Student: What is the target, and where does the antibody sit?

Tutor: It is ThiS, a sulfur carrier protein from Staphylococcus. The site spans strands, a helix end, loops and the glycine-rich tail. All structures and outcomes here come from model predictions rather than experiments.

Student: The target sequence is MVNTKEVSLMNLNINGDAFEIDRLMTIAELIECLEIEGKRIAIELNGQVIKRSLWPTYTLSDNDQIEILEFVGGG

The starting antibody Fv is VH: QVQLQETGGGLVQPGASMKLSCKASGFRISIYPIYWVRQRPGQGLEWVAWINSSRDGTDYNDKVKGRATITRDTSSNTAYLQMSSLTSEDTAVYYCARYYKSKAYWGQGTTVTVSS VL: DIVLTQTPLTLPVSPGQRATISCRASQSLLFEGDNYLQWYQQKPGQPPKLLVYWATKLASGVPARFSGSGSGTDFTLTIHPVEPEDFATYFCQQDYTFRITFGGGTKLEIK

This is the structural model for those sequences.
Amino acid sequence: MVNTKEVSLMNLNINGDAFEIDRLMTIAELIECLEIEGKRIAIELNGQVIKRSLWPTYTLSDNDQIEILEFVGGG
Amino acid sequence: QVQLQETGGGLVQPGASMKLSCKASGFRISIYPIYWVRQRPGQGLEWVAWINSSRDGTDYNDKVKGRATITRDTSSNTAYLQMSSLTSEDTAVYYCARYYKSKAYWGQGTTVTVSS
Amino acid sequence: DIVLTQTPLTLPVSPGQRATISCRASQSLLFEGDNYLQWYQQKPGQPPKLLVYWATKLASGVPARFSGSGSGTDFTLTIHPVEPEDFATYFCQQDYTFRITFGGGTKLEIK
């Protein structure tokens, strides 16, 4: 397998903080990578709430603006 | 390795203010809610304050509401608890915590003593 | 706020016996298949140590003599057999809401 220096970094803004990602990711993969409990959060991407059913297939793009919001009251 | 370290405790006079720090390492404080919990001598644990991962969400125990402020500084990866008008009822060990799947990552605690 | 009521307040037992500690929540702690109820052990001068999370799951490194059970509003921590190092105070804790709360504690004492 050739995993070369040709892999582009992807820059995300998550809750106002800068993150660099070294591979293509879906929203679901980002949540797992960051070790966030997915049952009690909402995701807003570029000003739009993204339904939970879409998270496994929604691919992140460079410079995406992401807000991760925890639910009050357990859901 | 997820770690939290509380500082800023000590002996204070009644009516004074305090500011406690919770330095995080192994994770970015910007993406997790942070909790402050305290334990008075010989007593159980008591939640004090919470700050959401979002910039706008905070909440406080009624016993401290109006005199407590929880904040965070993402550049230093540190959360803060500031309290004013301290009384002997505020004497406690103060912990900060982060949760993942209901498992808390606790700091070692910092002791605040409000002398009469 | 969710109130957690522990019974008993003090539980005298002898080593080798079974200890059973109860925690009742003022509302259900069940959300999407998981009960948001934890059990902690605390010894004097030490921070709390997690024993059980999500009502029944043993935390890493916790001996199998500890077990949690229950669902909804009624939860139990069982220690069997009680060992000398288990004499301590035990708390239940809920994180169903961000306004987390703790039970009042049960002191397990040598009989």

How are residues named?

Tutor: H: and L: mark the heavy and light chains, each numbered sequentially, and target residues have no prefix. Each mutant is compared with the parent, the best design so far.

Student: What does L:D95E/L:Y96N do?

Tutor: In CDR-L3, both original residues hydrogen-bond to R40 through their backbones. L:D95 also forms a salt bridge with it, and L:Y96 bonds to G74. Predicted binding is unchanged, so the parent stays. Of those bonds, only the backbone link from position 95 survives, though a new bridge from L:E32 to R52 may compensate.

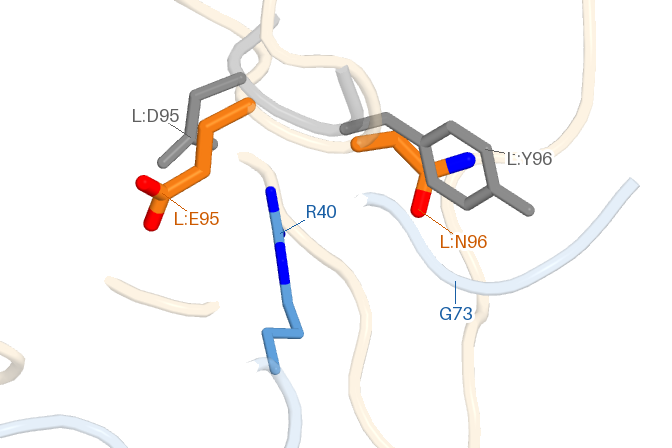
L:D95E/L:Y96N near R40 and G73, with old side chains gray, new ones orange and target residues blue. Throughout, dashed lines are the polar contacts of just the one model drawn; the text counts only contacts that most of the models share.

Student: And H:Y100G?

Tutor: This CDR-H3 tyrosine lies against E35 and I36. Removing it is predicted to stabilize the complex, and this mutant becomes the parent. Glycine hardly reaches E35, but H:K103 now pairs with that glutamate, H:K101 meets E37, and L:E32 bridges to R52. Extra room or flexibility probably lets the lysines approach this acidic loop.

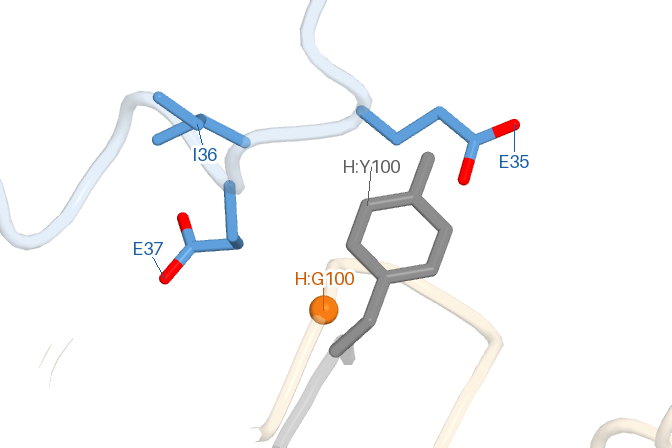
H:Y100G beside E35, I36 and E37.

Student: What about H:G100H?

Tutor: The glycine only grazes E35. With histidine, predicted affinity falls sharply. No reliable pose emerges, so there are no contacts to interpret, though a ring may crowd the loop again.

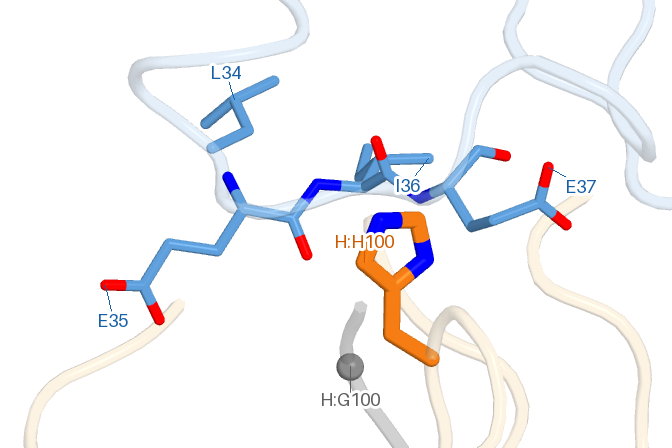
H:G100H overlaid on the parent's pose, near L34, E35, I36 and E37.

Student: How does H:Y105S fare?

Tutor: This CDR-H3 tyrosine just brushes E35. The swap is expected to make little difference and is not kept. Serine makes no lasting contact and the H:K103 bridge goes, but H:I31 gains packing on N15 and L34, perhaps balancing the loss.

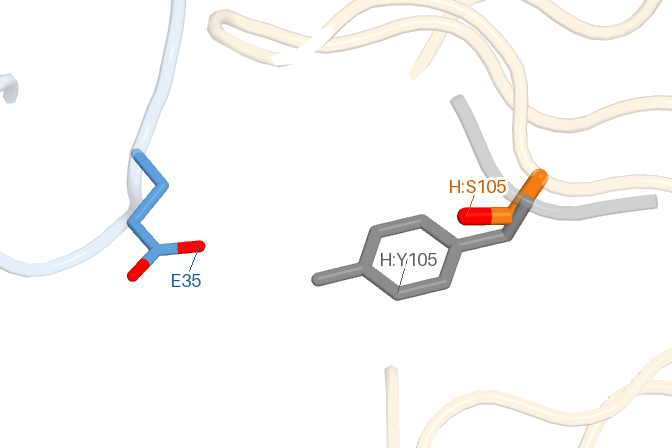
H:Y105S near E35.

Student: What happens with L:Y96F?

Tutor: In this parent, the tyrosine rests on G74. Predicted affinity holds steady, and tyrosine stays. Phenylalanine also rests there and makes a backbone bond to R40, so the hydroxyl seems dispensable.

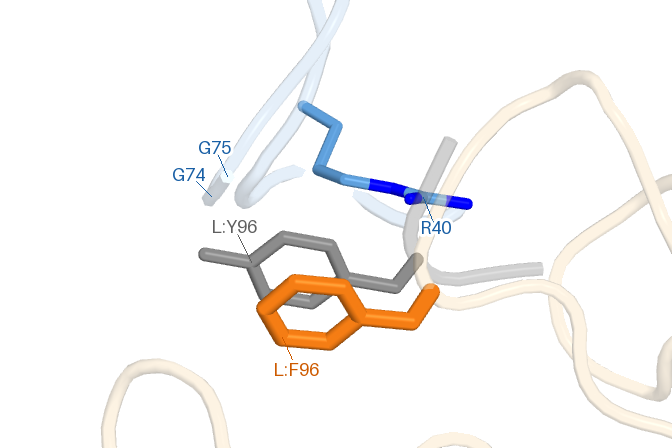
L:Y96F near R40, G74 and G75.

Student: And H:G100D?

Tutor: Again the starting point is a glycine skimming E35. Aspartate is predicted to destabilize the complex. It scarcely contacts E35 and E37, while L:E32 loses K39 and R52. A negative charge probably suits these glutamates poorly, and tyrosine, histidine and aspartate together suggest that having no side chain is an advantage here.

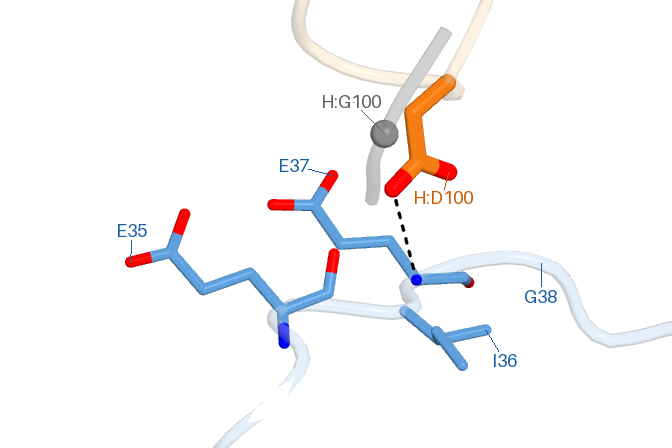
H:G100D beside E35, I36, E37 and G38.

Student: What does L:D95Y do?

Tutor: The aspartate holds R40 by a salt bridge and a backbone bond. Predicted binding is unchanged, and so is the parent. Tyrosine keeps only the backbone bond, as glutamate did, suggesting the bridge is optional.

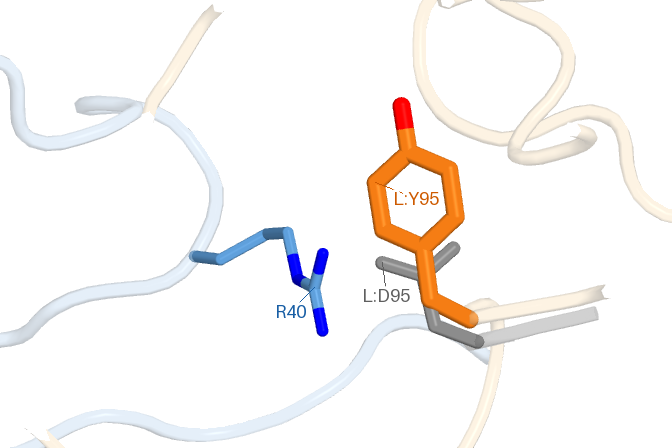
L:D95Y beside R40.

Student: What about H:N52S/H:G57E?

Tutor: In CDR-H2, H:N52 lies against E70 and bonds to its backbone, while H:G57 has no regular contact. The pair is superior by the score and becomes the parent. H:S52 largely withdraws from E70, neighboring H:S53 takes up hydrogen bonding to it, and H:E57 meets V72. The loop may fit the strand better, but neither swap can be credited alone.

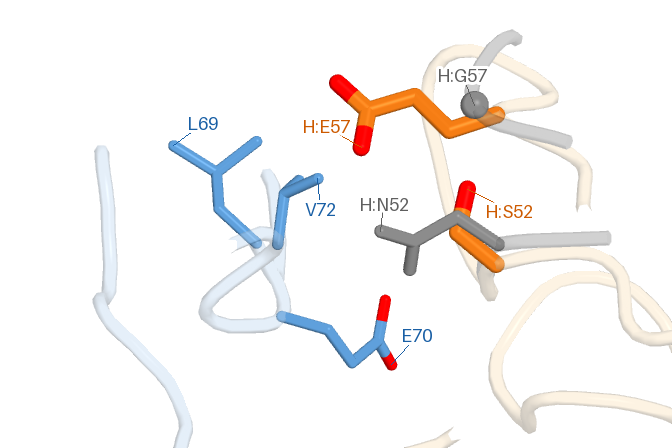
H:N52S/H:G57E near L69, E70 and V72.

Student: And H:S30I/L:Y96M?

Tutor: H:S30, in CDR-H1, hydrogen-bonds to D17 and, through its backbone, to N15. L:Y96 has a backbone bond to R40. Predicted binding is reduced. Both backbone bonds persist, but isoleucine can only lean on N15 and D17. Losing the hydroxyl's bond to D17 is a plausible cause, although methionine may contribute.

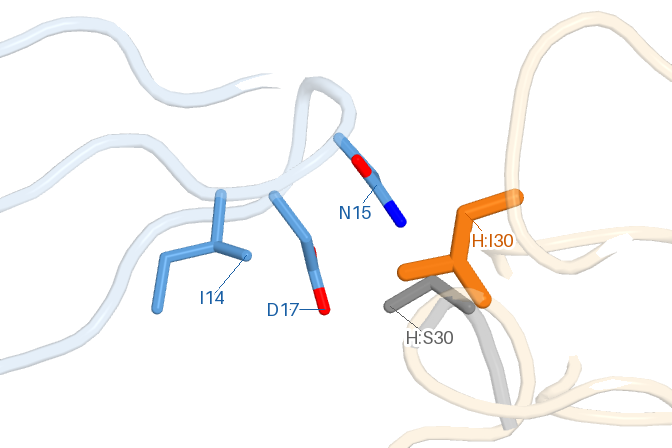
H:S30I beside I14, N15 and D17.

Student: How does H:R98H fare?

Tutor: This arginine, at the base of CDR-H3, lightly touches E35. The swap is expected to hurt. Histidine has no stable target contact. Being shorter and mostly neutral, it may offer less attraction to the acidic loop or less support to CDR-H3.

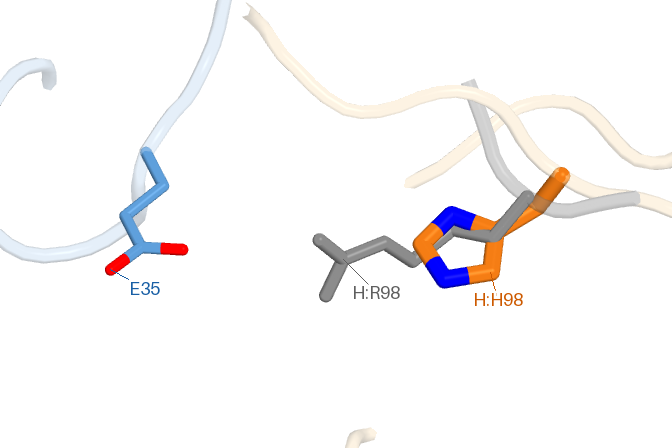
H:R98H near E35.

Student: What happens with H:S53R/L:F98L?

Tutor: H:S53 hydrogen-bonds to E70 and the I68 backbone, and L:F98 lies against R40, E70 and F71. Predicted affinity stays about level, so the parent remains. Arginine forms a salt bridge with E70, but both it and H:S54 lack the I68 backbone bond, and leucine shifts to V72. Gains and losses may cancel.

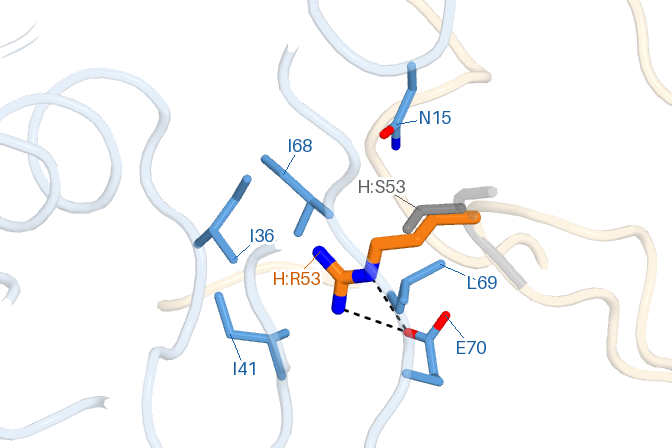
H:S53R among N15, I36, I41, I68, L69 and E70.

Student: And H:S54Y?

Tutor: This serine touches N15 and bonds to the I68 backbone. The mutant is inferior by the score. Tyrosine settles on E67 and L69 without that bond, while H:R55 loses L69 and its salt bridge with E44. The ring likely intrudes on the arginine's space.

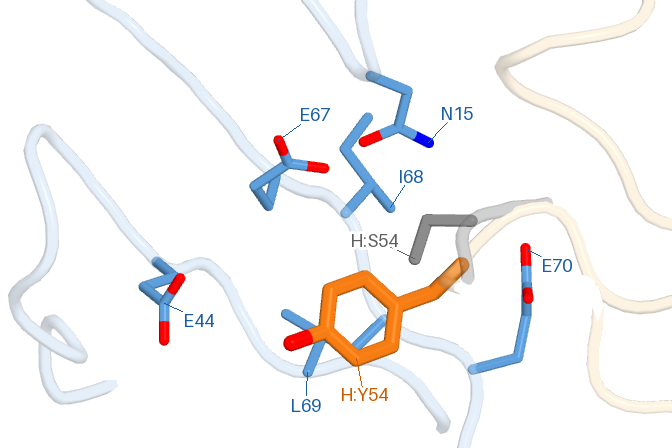
H:S54Y near N15, E44, E67, I68, L69 and E70.

Student: What about L:T97S/L:F98Y?

Tutor: L:T97 grazes R40 and G75, while L:F98 contacts R40, E70 and F71. The pair is predicted to be roughly neutral and is not kept. Serine remains peripheral, and tyrosine moves onto V72 and G73. The tail seems to accept several packing arrangements.

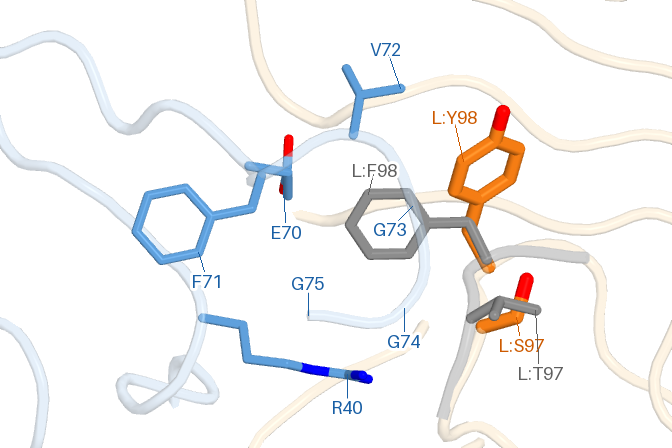
L:T97S/L:F98Y near R40 and the stretch from E70 to G75.

Student: What does H:I31F/H:Y99F do?

Tutor: H:I31 sits against I14, N15, F19 and L34, while H:Y99 has no consistent target contact. Predicted binding is improved, making this the parent. H:F31 covers I14, D17, F19 and L34, and H:Y32 gains packing on L34 and I36. The larger ring probably fills this mostly hydrophobic patch better. H:F99 stays off the target, but an indirect contribution cannot be excluded.

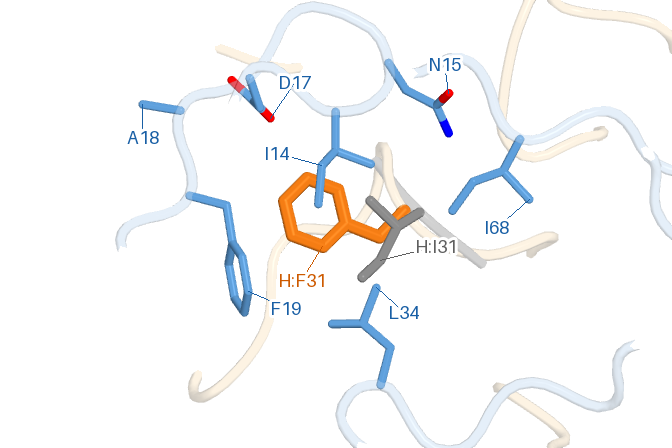
H:I31F among I14, N15, D17, A18, F19, L34 and I68.

Student: And H:S30F/L:Y96Q?

Tutor: H:S30 still bonds to N15 and D17, while L:Y96 bonds to R40 and rests on G74. Predicted affinity falls steeply. Phenylalanine keeps only the backbone bond to N15, and glutamine hardly reaches R40. Both mutants that replace H:S30 lose the D17 bond and fare worse, but both also alter L:Y96, so the blame is uncertain.

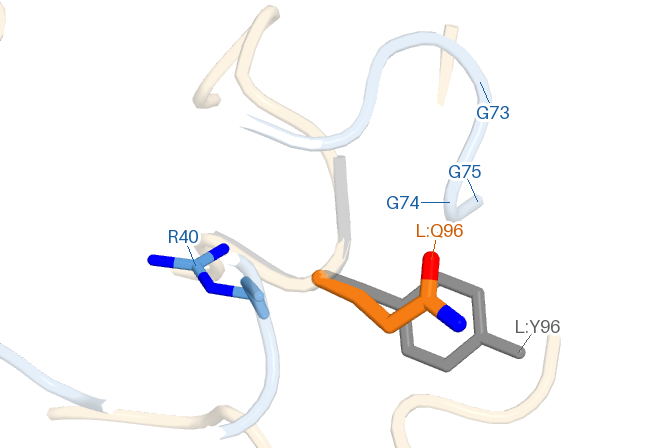
L:Y96Q near R40, G73, G74 and G75.

Student: Which design is best overall?

Tutor: The one carrying H:I31F/H:N52S/H:G57E/H:Y99F/H:Y100G. It is far superior to the start by the score, with a confidently predicted interface. Its sequence is VH: QVQLQETGGGLVQPGASMKLSCKASGFRISFYPIYWVRQRPGQGLEWVAWISSSRDETDYNDKVKGRATITRDTSSNTAYLQMSSLTSEDTAVYYCARFGKSKAYWGQGTTVTVSS VL: DIVLTQTPLTLPVSPGQRATISCRASQSLLFEGDNYLQWYQQKPGQPPKLLVYWATKLASGVPARFSGSGSGTDFTLTIHPVEPEDFATYFCQQDYTFRITFGGGTKLEIK

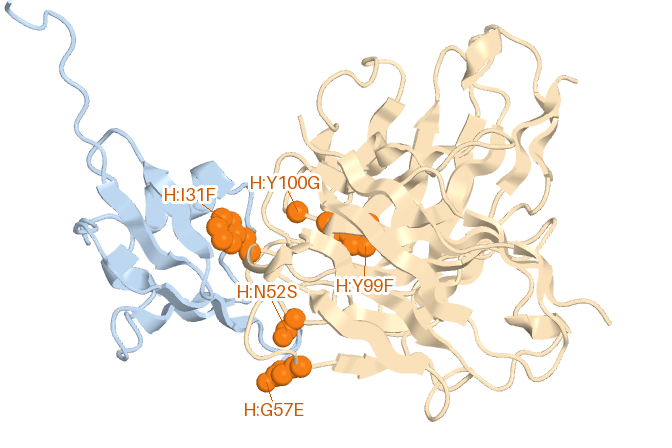
The final complex, with the target pale blue, the binder pale orange and side chains that differ from the start as orange spheres.

Student: So what does this target want from a binder?

Tutor: The predictions favor hydrophobic bulk over I14, F19 and L34, supplied by H:F31 with H:Y32 alongside. They favor small polar residues nearby: H:S30 for D17, and H:S54 for the I68 backbone, with H:S53 bonding to E70.

Positive side chains face the target's acids: H:R28 at D17, H:R55 at E44 and E67, and H:R98, H:K101 and H:K103 at E35 and E37, with glycine at H:100 apparently making room. On the light chain, L:E32, L:D34 and L:D95 meet R52, K39 and R40, while L:F98 covers E70 to V72. Several CDR-L3 swaps are tolerated, but no mutant containing one improves predicted binding.

The predictions argue against a ring or an acid at H:100, histidine in place of H:R98, a bulky ring at H:54 and, less certainly, a hydrophobic replacement for H:S30.